# Designing a minibinder against a bacterial 4Fe-4S ferredoxin-type domain-containing protein

Target sequence: MTLLADQIKNAALNFGYEKCGIIKISDIDGYKEKLEERIEKVPEAKGFYQGQYRFTQLKDTYPWAKSIVICVRKYGKYHIPEHLKGMIAKYYLVDGRKDENSKDFQDSLKYEKYMKDLGLRAETERGFGLVPLRFAAMKAGLGIVRKNNFFYTESGSTVYLEAWLIDKELENIETPKVRPCSEKCNLCMKACPSASLSKPYTMNPIACVSCITTFMGRDMPNEKYKEQIGAWVYGCDACQDVCPMNKNSWKEIEEFPNLQELSEQISLEKILKMDYSYLEEVMQAKFWYIDKASVWKWKVNAINAMVNNYEEHYRDHILEACKDSNLKVREMAEWAVNKLELQ

Starting binder: SDRDFSIIRYLFDLMMRRFGGNSGDSRDLFLRLYREYRESGRSSSEDLIDFAYDFFKDNGFFRNDDDEEEARDLLHQAFAMLDFLQHHHNFF

Structure prediction before any mutation:
């Protein structure tokens, strides 16, 4: 083990990462088998996993790369506006991976520069990634995947991963300190509103509320999922919130840039009143899993949440939505009128 | 950089499956797409979506506004899906 590997790890900690590890490119060997095992368990989701095959050829795609630097950053540190809890999943409210106003993003850029100043080629992509992040993090000993399919450290699951391909063969591997789930625990599977988690360590993304409320399902949710989605408008925290390993994981000690101000413009009623230009230009910019062409989903999801936890002051908002310019919003509002027997 | 090769290949295959019809010579088309992307100086995820969309539109793969809307949705869904797989409660 070299001084350089220690310098890289220590620098990550100095730039606010919770953990850092370094593995060889060859440590990704076996990823294809894991991917194919998942597809066999959930064959209806085969199309969902196709893009992950890009990681089965890392040595061919990046012949210059010798090692992977994997870092863990805790996002469970930001104040969350109370009225958004249970409505918008917390991760999407505080996603600073590409936010120029985020200290975490700026520190990520400084860490990358630090590695380049050491003479390394260091390359990353902060969205879809250049490596299978969870697989690499596990190979580096930084944590484990638990029954709800989230990656956990001692700090819980409210972390995200970053990785750089580097042009020097280095290694700095830890032993994970987080315990696996007890054999009897099923809290996350019981809490999952749509039974996307029907078995431990396996999930069906087609049924996941996080996917259904955002980038999947261009049509209205079918009747089965409307009730299961509950109050969620964008994403879902259910399986993380119920997990005992997350009991004390979130500490509200920092402000996320611009979140409080934006949150004042968001409620179920305000969503139904948003004009489409605001949805396309403001909401889409932060909550980009709903595409510009699909921003009507905000209104459909808001109506669904109103139906599932109905309050009398929603009545006129639902009735007005029957006149919305978008056909799918009108159809959802008409469904809600019938469901609730409104006049 | 080689960073974007595999993702551009994935997006190309996805678009060809949906809009490619009886395209028998897709290898040369892919190589042209990739070369043009590298020469464009674009570097963001948003640029990748727009570039892939514009490439297919400019090469006559969309017959009407419905195809164009579907193409945008397909490319966006793919990127959201890839991001979800890396950062949420899914798979390795």
């Amino acid at each position: 083990m070299t001084l350089l590997a220690d310098q890289i790890k220590n620098a990550a900690l100095n730039f606010g990462y919770e953990k850092c590890g370094i593995i060889k490119i060859s440590d990704i060997d076996g990823y294809k088998e894991k991917l194919e095992e998942r597809i066999e368990k959930v064959p209806e989701a085969k199309g969902f996993y196709q893009g992950q095959y890009r990681f089965t050829q890392l040595k061919d795609t990046y012949p210059w790369a010798k090692s992977i630097v994997i870092c863990v950053r805790k996002y469970g540190k930001y104040h969350i506006p109370e009225h958004l809890k249970g409505m918008i999943a917390k991760y999407y409210l505080v996603d600073g991976r590409k936010d120029e106003n985020s200290k975490d993003f700026q520190d990520s850029l400084k860490y990358e520069k630090y590695m380049k100043d050491l003479g390394l080629r260091a390359e990353t992509e902060r969205g879809f990634g250049l490596v299978p992040l969870r697989f690499a993090a596990m190979k580096a000993g930084l944590g484990i995947v638990r029954k709800n399919n989230f990656f956990y450290t001692e700090s819980g699951s409210t972390v995200y991963l970053e990785a750089w391909l580097i042009d020097k063969e280095l290694e700095n591997i830890e032993t994970p300190k987080v315990r696996p789930c007890s054999e009897k625990c099923n809290l996350c599977m019981k809490a999952c509103p749509s039974a996307s988690l029907s078995k431990p360590y396996t999930m069906n993304p087609i049924a996941c509320v996080s996917c259904i409320t955002t980038f999947m399902g261009r049509d209205m949710p079918n009747e089965k999922y409307k009730e299961q989605i509950g109050a969620w408008v964008y994403g879902c925290d259910a399986c993380q919130d119920v997990c005992p390993m997350n009991k004390n994981s979130w500490k509200e000690i920092e402000e996320f840039p611009n979140l409080q101000e934006l949150s004042e413009q968001i409620s179920l009623e305000k969503i139904l009143k948003m004009d489409y230009s605001y949805l396309e230009e403001v909401m889409q910019a932060k909550f980009w899993y709903i595409d510009k062409a699909s921003v009507w989903k905000w209104k459909v999801n808001a109506i669904n949440a109103m139906v599932n936890n109905y309050e009398e002051h929603y009545r006129d908002h639902i009735l007005e939505a029957c006149k919305d310019s978008n056909l799918k919003v009108r159809e959802m509002a008409e469904w809600a009128v019938n469901k609730l027997e409104l006049q | 950089s080689d960073r974007d090769f595999s993702i551009i290949r994935y997006l190309f295959d996805l678009m060809m499956r949906r809009f490619g019809g009886n395209s028998g010579d897709s290898r040369d088309l892919f190589l042209r797409l990739y070369r043009e992307y590298r020469e464009s100086g674009r570097s963001s995820s948003e640029d990748l979506i727009d570039f892939a969309y514009d490439f297919f539109k400019d090469n006559g793969f969309f017959r009407n506004d419905d195809d164009e809307e579907e193409a945008r949705d397909l490319l966006h869904q793919a990127f959201a899906m890839l991001d979800f797989l890396q950062h949420h409660h899914n798979f390795f």

All structures and outcomes here are computed predictions rather than measurements, and real binding may differ.

## The binder's tail, helix 4 and neighbouring helices

Problem 1. What follows from D4F in binder helix 1, S45D in helix 3 and F92M at the tip of the tail?

Solution. Predicted affinity falls sharply, and the starting design remains the incumbent, the best so far. Binder Ser45 originally hydrogen-bonds to target Lys98 and Glu125, Phe92 rests against target Lys34, Phe135, Met138 and Val145, and Asp4 has no steady partner. An aspartate might repel Glu125, but the variant cannot be placed reliably, so the cause is uncertain.

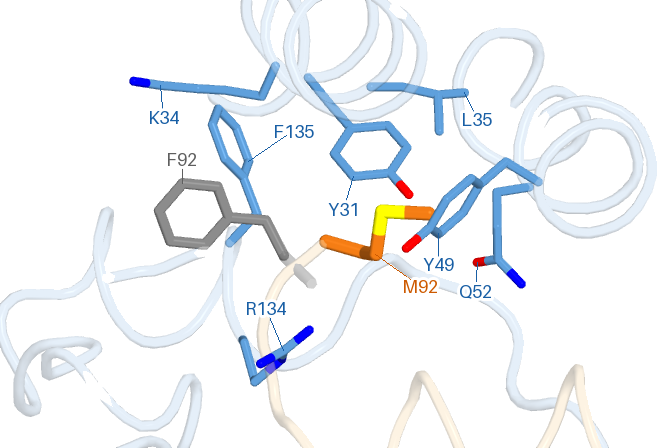
F92M near target Lys34, Arg134 and Phe135, with the old side chain gray, the new one orange and target residues blue. Each close-up shows one of several predicted models, with close polar atoms joined by dashes; the text follows the consensus of the predictions, so the two can differ.

Problem 2. How do Q77D and F84W, both in helix 4, affect the design?

Solution. Predicted affinity increases, and both edits enter the incumbent. Binder Asp77 trades glutamine's contacts with target Phe215 for a salt bridge to target Arg218. Binder Trp84 keeps phenylalanine's neighbours, target Phe48, Cys211, Phe215 and Tyr289, while also reaching Met203, Pro205 and Cys208 and hydrogen-bonding to Ser210. The larger ring plausibly fills this pocket better, though neither edit is tested alone.

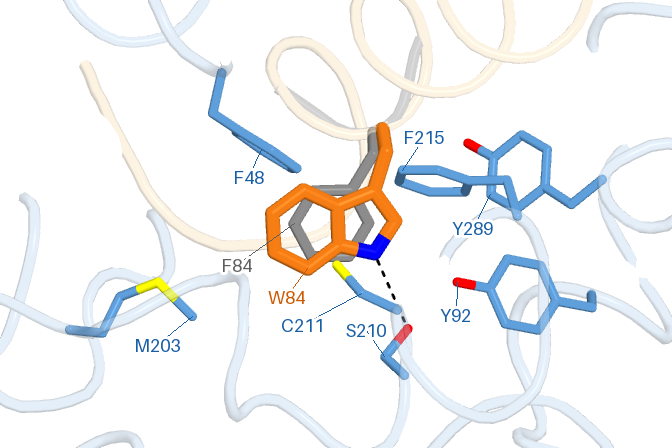
F84W among target Phe48, Met203, Ser210, Phe215 and Tyr289.

Problem 3. What happens with L85N and Q86V in helix 4, plus F91H in the tail?

Solution. This is a far poorer predicted binder, with no dependable placement. In the incumbent, Leu85 lies against target Phe48 and Tyr49, Phe91 against target Tyr31 and Leu35, and Gln86 hydrogen-bonds to the target backbone. Valine's side chain cannot form such bonds, and the other edits put polar groups on hydrophobic surfaces. Any of these could contribute.

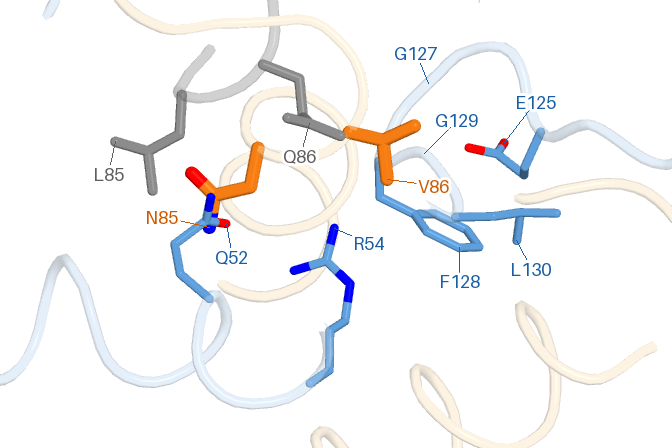
Q86V and L85N overlaid on the incumbent's pose, near target Gln52, Arg54 and Phe128.

Problem 4. Do the helix 4 edits H76G, D83Y and Q86S help or hurt?

Solution. They are expected to hurt badly. Binder Ser86 touches target Phe128 but loses glutamine's backbone hydrogen bonds, probably for lack of reach. Binder Gly76 gives up histidine's bond to the backbone of target Trp288, and glycine may also loosen the helix. Binder Tyr83 replaces salt bridges to target Arg97 and Lys98 with a hydrogen bond to Lys98.

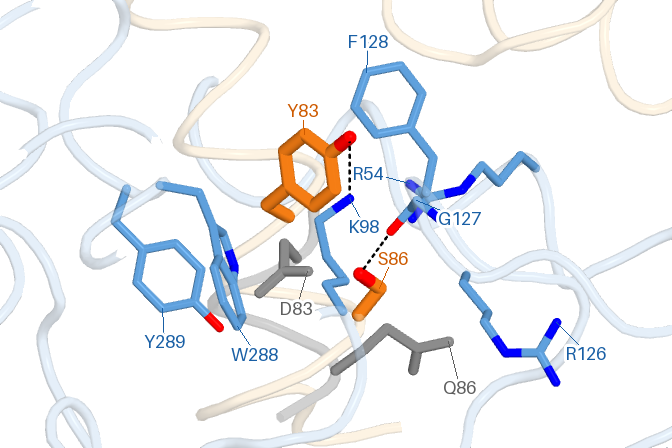
Q86S and D83Y with target Lys98, Phe128, Trp288 and Tyr289.

Problem 5. How does the design fare with S6H in helix 1, S43D in a loop and H76A in helix 4?

Solution. Predicted affinity decreases. Binder His6 settles against target Arg54, while Asp43, like the serine before it, finds no lasting partner. Binder Ala76 still meets target Asp291 but loses contact with Tyr289 and the bond to Trp288's backbone. That loss is a plausible cause, although it is not isolated.

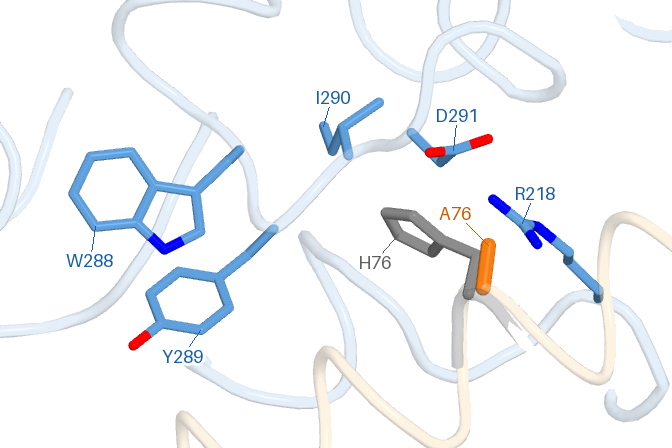
H76A beside target Trp288, Tyr289 and Asp291.

Problem 6. What comes of the tail edits H88R, N90G and F92L?

Solution. The result is a better predicted binder and becomes the incumbent. Where binder His88 only grazes the target, Arg88 lies against target Tyr91, Tyr92 and Phe150, hydrogen-bonds to Tyr92 and Gln240, and forms a salt bridge with Asp237. A long cation seems suited to this aromatic, acidic site, though the credit belongs to the edits jointly. Binder Gly90 surrenders hydrogen bonds to target Arg38 and Tyr49. Binder Leu92 retains phenylalanine's contacts, and its backbone bonds to target Tyr31.

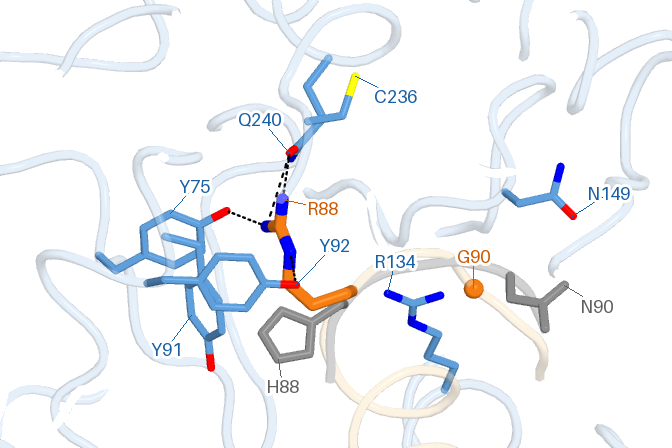
H88R and N90G with target Tyr91, Tyr92, Arg134 and Gln240.

## The two ends of the binder

Problem 7. What is the effect of R3K in helix 1 with A80N and M81A in helix 4?

Solution. Predicted affinity is about the same, so the incumbent stays. Binder Lys3 keeps arginine's contacts with target Thr124 and Leu130 but not Tyr62, Glu123 or Glu125. Binder Asn80 touches target Phe215 and Tyr289 as alanine does, and Ala81 keeps target Phe48 while releasing Phe215. The lost contacts appear dispensable here.

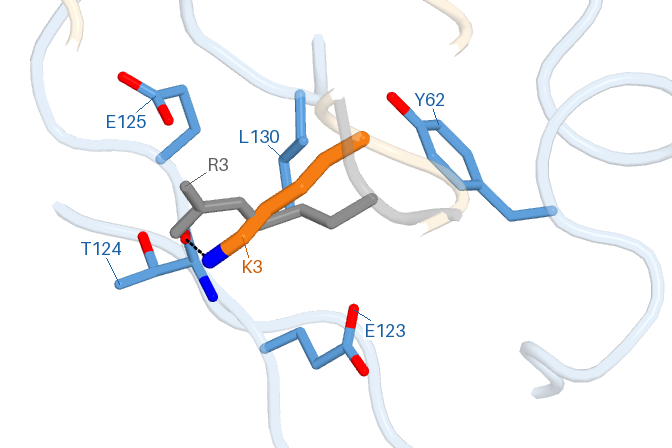
R3K near target Tyr62, Thr124 and Leu130.

Problem 8. Where do Q86W in helix 4 and F91M and L92N in the tail lead?

Solution. Predicted affinity falls steeply, and no trustworthy bound arrangement emerges. Tryptophan may be too bulky where binder Gln86 bonds to the backbone of target Val131 and Leu133. Asparagine also seems a poor match for target Phe135, Met138 and Val145, the hydrophobic patch under binder Leu92, and methionine removes the ring of binder Phe91.

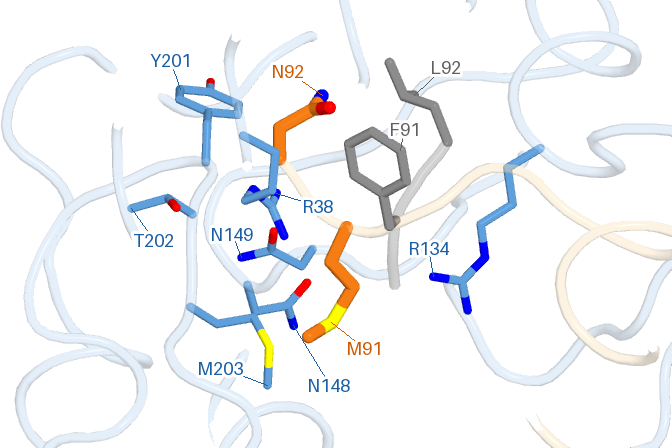
L92N and F91M overlaid on the incumbent's pose, near target Arg38, Arg134 and Asn149.

Problem 9. What do D2H and D4T, early in helix 1, do?

Solution. The pair is expected to hurt. Binder Asp2 loses its salt bridge to target Arg121, Asp4 its faint contact with target Glu125, and neither replacement finds a steady partner. That bridge also disappears in step 7 without evident cost, so it does not explain the result by itself.

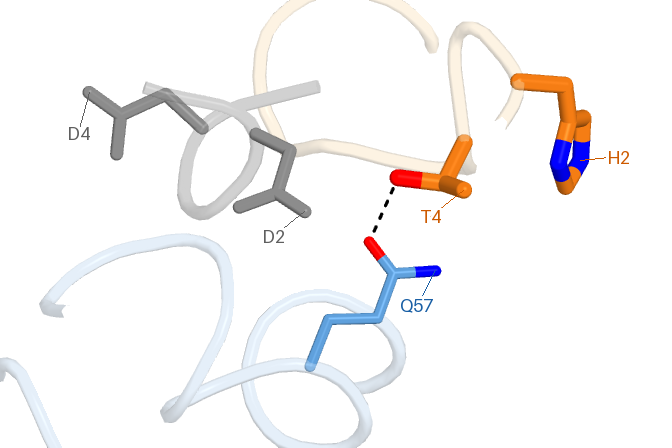
D2H and D4T with target Gln57, the old binder overlaid on the new pose.

## Around target Phe128 and Phe215

Problem 10. How does helix 4 respond to D73E, A80L and L82Y?

Solution. Predicted affinity hardly moves, and the edits are not kept. Binder Glu73 preserves the salt bridge to target Arg218, Leu80 additionally reaches target Trp288, and Tyr82 adds hydrogen bonds to target Arg54 and the Gly51 backbone. Losses elsewhere, including binder His76's hold on target Tyr289, may offset these additions.

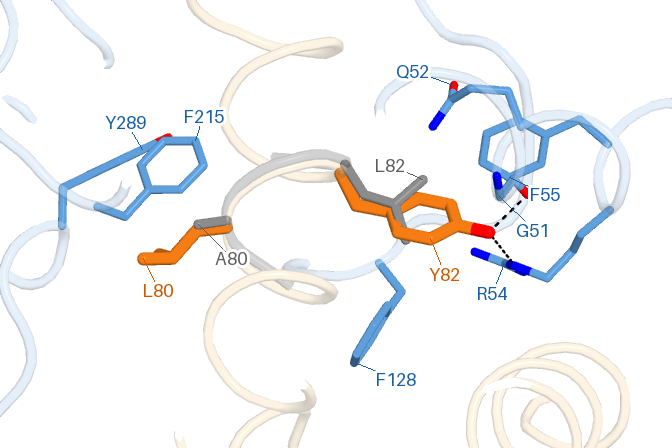
L82Y and A80L with target Gly51, Arg54, Phe128 and Phe215.

Problem 11. What results from I7V, S45P and M81A, in helices 1, 3 and 4?

Solution. This is a comparable predicted binder, leaving the incumbent in place. Binder Val7 and Pro45 both lose contact with target Glu125 but stay against Phe128, while binder Ala81 still touches target Phe48 and Phe215. The hydrogen bonds of binder Ser45 therefore seem unnecessary, as does the length of Met81.

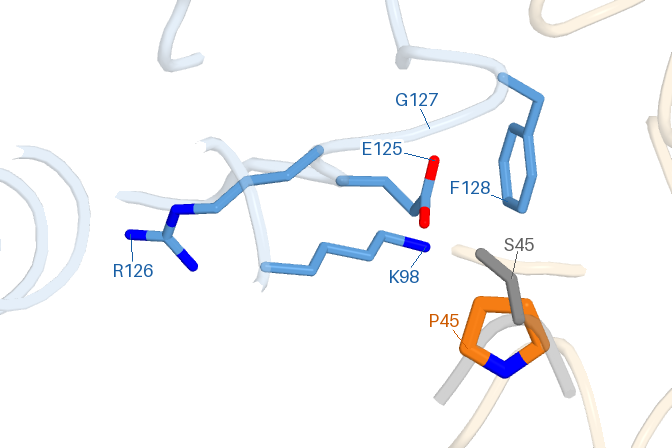
S45P near target Glu125, Gly127 and Phe128.

Problem 12. How do L82G and D83Q in helix 4, with R88S in the tail, compare with the incumbent?

Solution. Predicted affinity decreases greatly. Binder Ser88 keeps only a backbone bond to target Arg134, abandoning arginine's aromatic and acidic partners. Binder Gly82 merely brushes target Phe128, whereas leucine also covers Gly51, Gln52 and Phe55. Binder Gln83 loses the salt bridge to target Arg97. Shrinking two well-embedded side chains probably matters, but their shares are unknown.

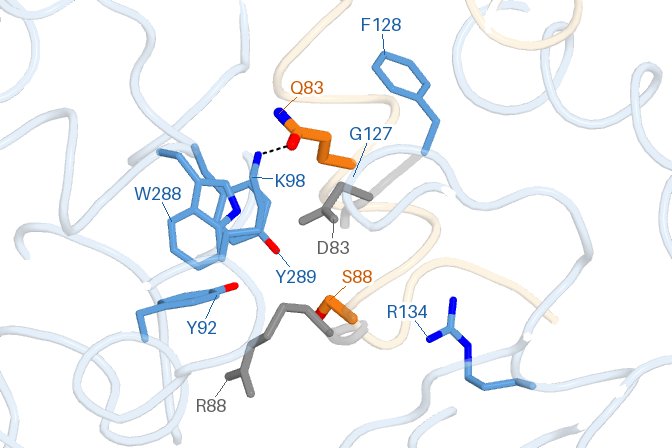
R88S and D83Q with target Tyr92, Lys98, Phe128 and Arg134.

Problem 13. What follows when helix 4 takes D73S and M81F?

Solution. The variant is a poorer predicted binder. Binder Ser73 exchanges the salt bridge with target Arg218 for hydrogen bonds to Arg218 and Asp291, and binder Phe81 adds contact with target Pro205. Since glutamate is tolerated in step 10, a negative charge at binder position 73 may matter, though the bulkier Phe81 could also be responsible.

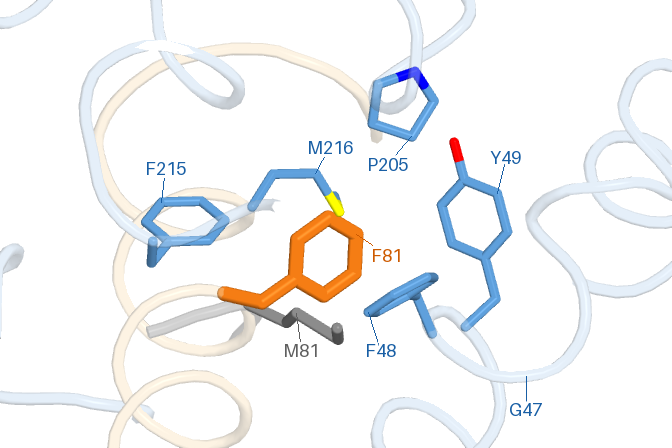
M81F beside target Phe48, Pro205 and Phe215.

## Around target Arg134 and Tyr289

Problem 14. What is expected from H76A, A80N and Q86N in helix 4?

Solution. Predicted affinity falls a long way. Binder Ala76 loses its contacts with target Tyr289, and Asn80, tolerated in step 7, gains a bond to the backbone of target Trp288. Binder Asn86 keeps glutamine's partners and adds a bond to the backbone of target Phe128. The shorter amide may bond with poorer geometry, but the contacts do not explain so large a fall.

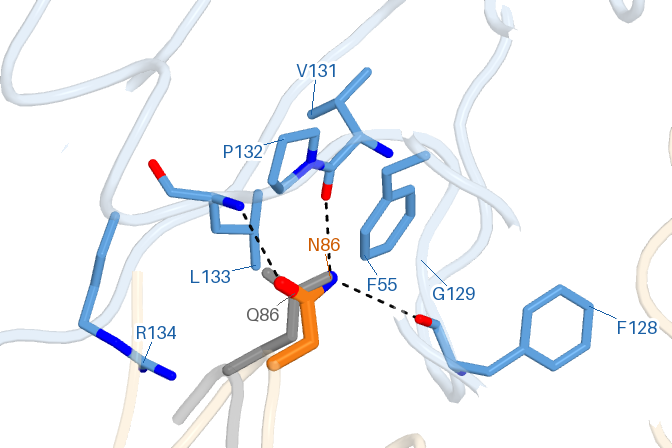
Q86N with target Phe128, Val131, Leu133 and Arg134.

Problem 15. How does the design fare with D77T and D83A in helix 4 and F91Y in the tail?

Solution. Predicted affinity stays roughly level, and the incumbent is retained. Binder Thr77 and Ala83 lose the salt bridges to target Arg218 and Arg97, respectively, suggesting that neither is essential. Binder Tyr91 leaves the surface around target Tyr31 and Leu35 for Met138 and Val145, so its ring still finds hydrophobic company.

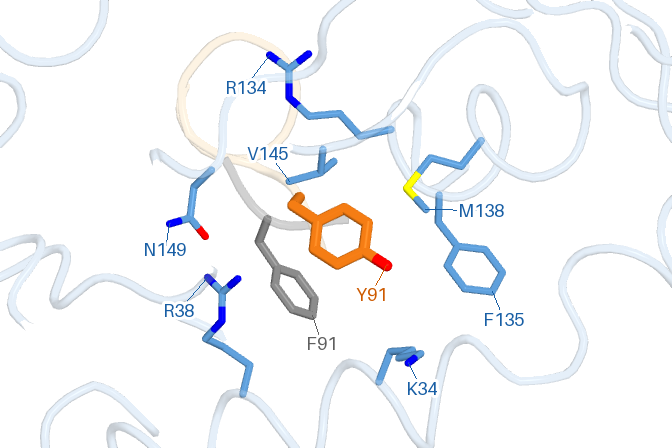
F91Y near target Lys34, Arg38, Met138 and Val145.

Problem 16. What happens when R3P in helix 1 accompanies H76A and Q86N in helix 4?

Solution. The combination is expected to hurt severely. Binder Pro3 touches target Thr61 in place of arginine's partners, including Tyr62, Thr124 and Leu130. Binder Ala76 again lets go of target Tyr289, while Asn86 retains its backbone bonds. The pair shared with step 14 is the likely culprit, and the milder decrease with H76A in step 5 hints that Q86N contributes.

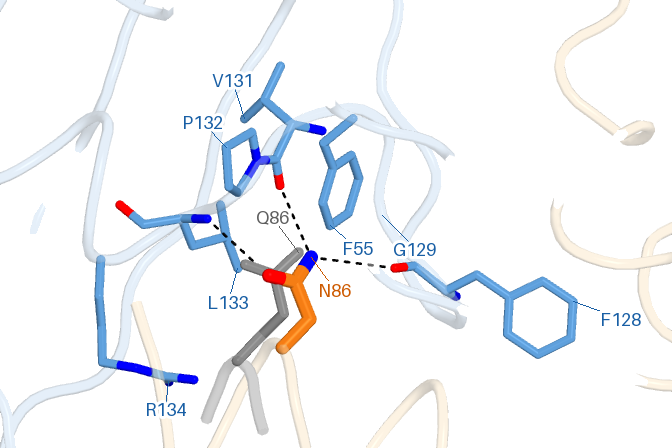
Q86N beside target Phe55, Val131 and Leu133.

## The whole interface

The best design carries Q77D, F84W, H88R, N90G and F92L. It is a better predicted binder than the start, with a confidently modelled interface.

Final binder: SDRDFSIIRYLFDLMMRRFGGNSGDSRDLFLRLYREYRESGRSSSEDLIDFAYDFFKDNGFFRNDDDEEEARDLLHDAFAMLDWLQHRHGFL

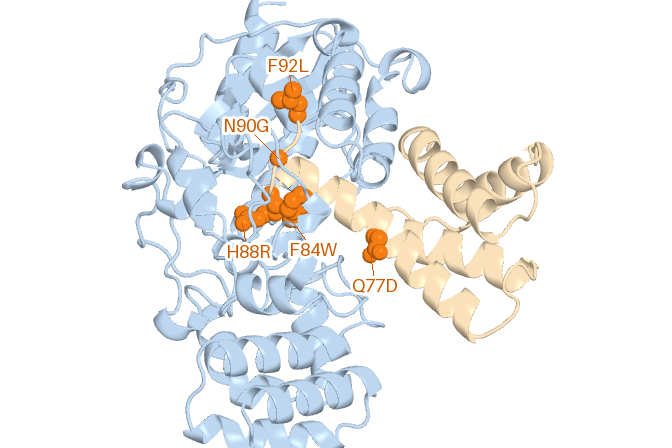
The final complex, with the target pale blue, the binder pale orange and side chains that differ from the start as orange spheres.

The predictions favor a binder anchored by the end of helix 4 and the tail, although every step combines edits, so individual roles are inferred. They favor a large aromatic, Trp84, in the pocket lined by target Phe48, Phe215 and Tyr289, and a long cation, Arg88, beside target Tyr92 and Asp237. Binder Gln86 supplies an amide that reaches the target backbone, and every variant replacing it fares far worse. Hydrophobic or aromatic side chains suit binder positions 82, 85, 91 and 92, while His76 and an acid at 73 appear worth keeping.

Binder positions 7, 45, 77, 80 and 83 each accept some change, as do 3 with lysine and 81 with alanine, and extra contacts alone do not guarantee higher predicted affinity. The predictions disfavor combinations that resize binder Gln86, cut back His76, Leu82 or Arg88, or put small polar residues in place of Leu85 or Leu92.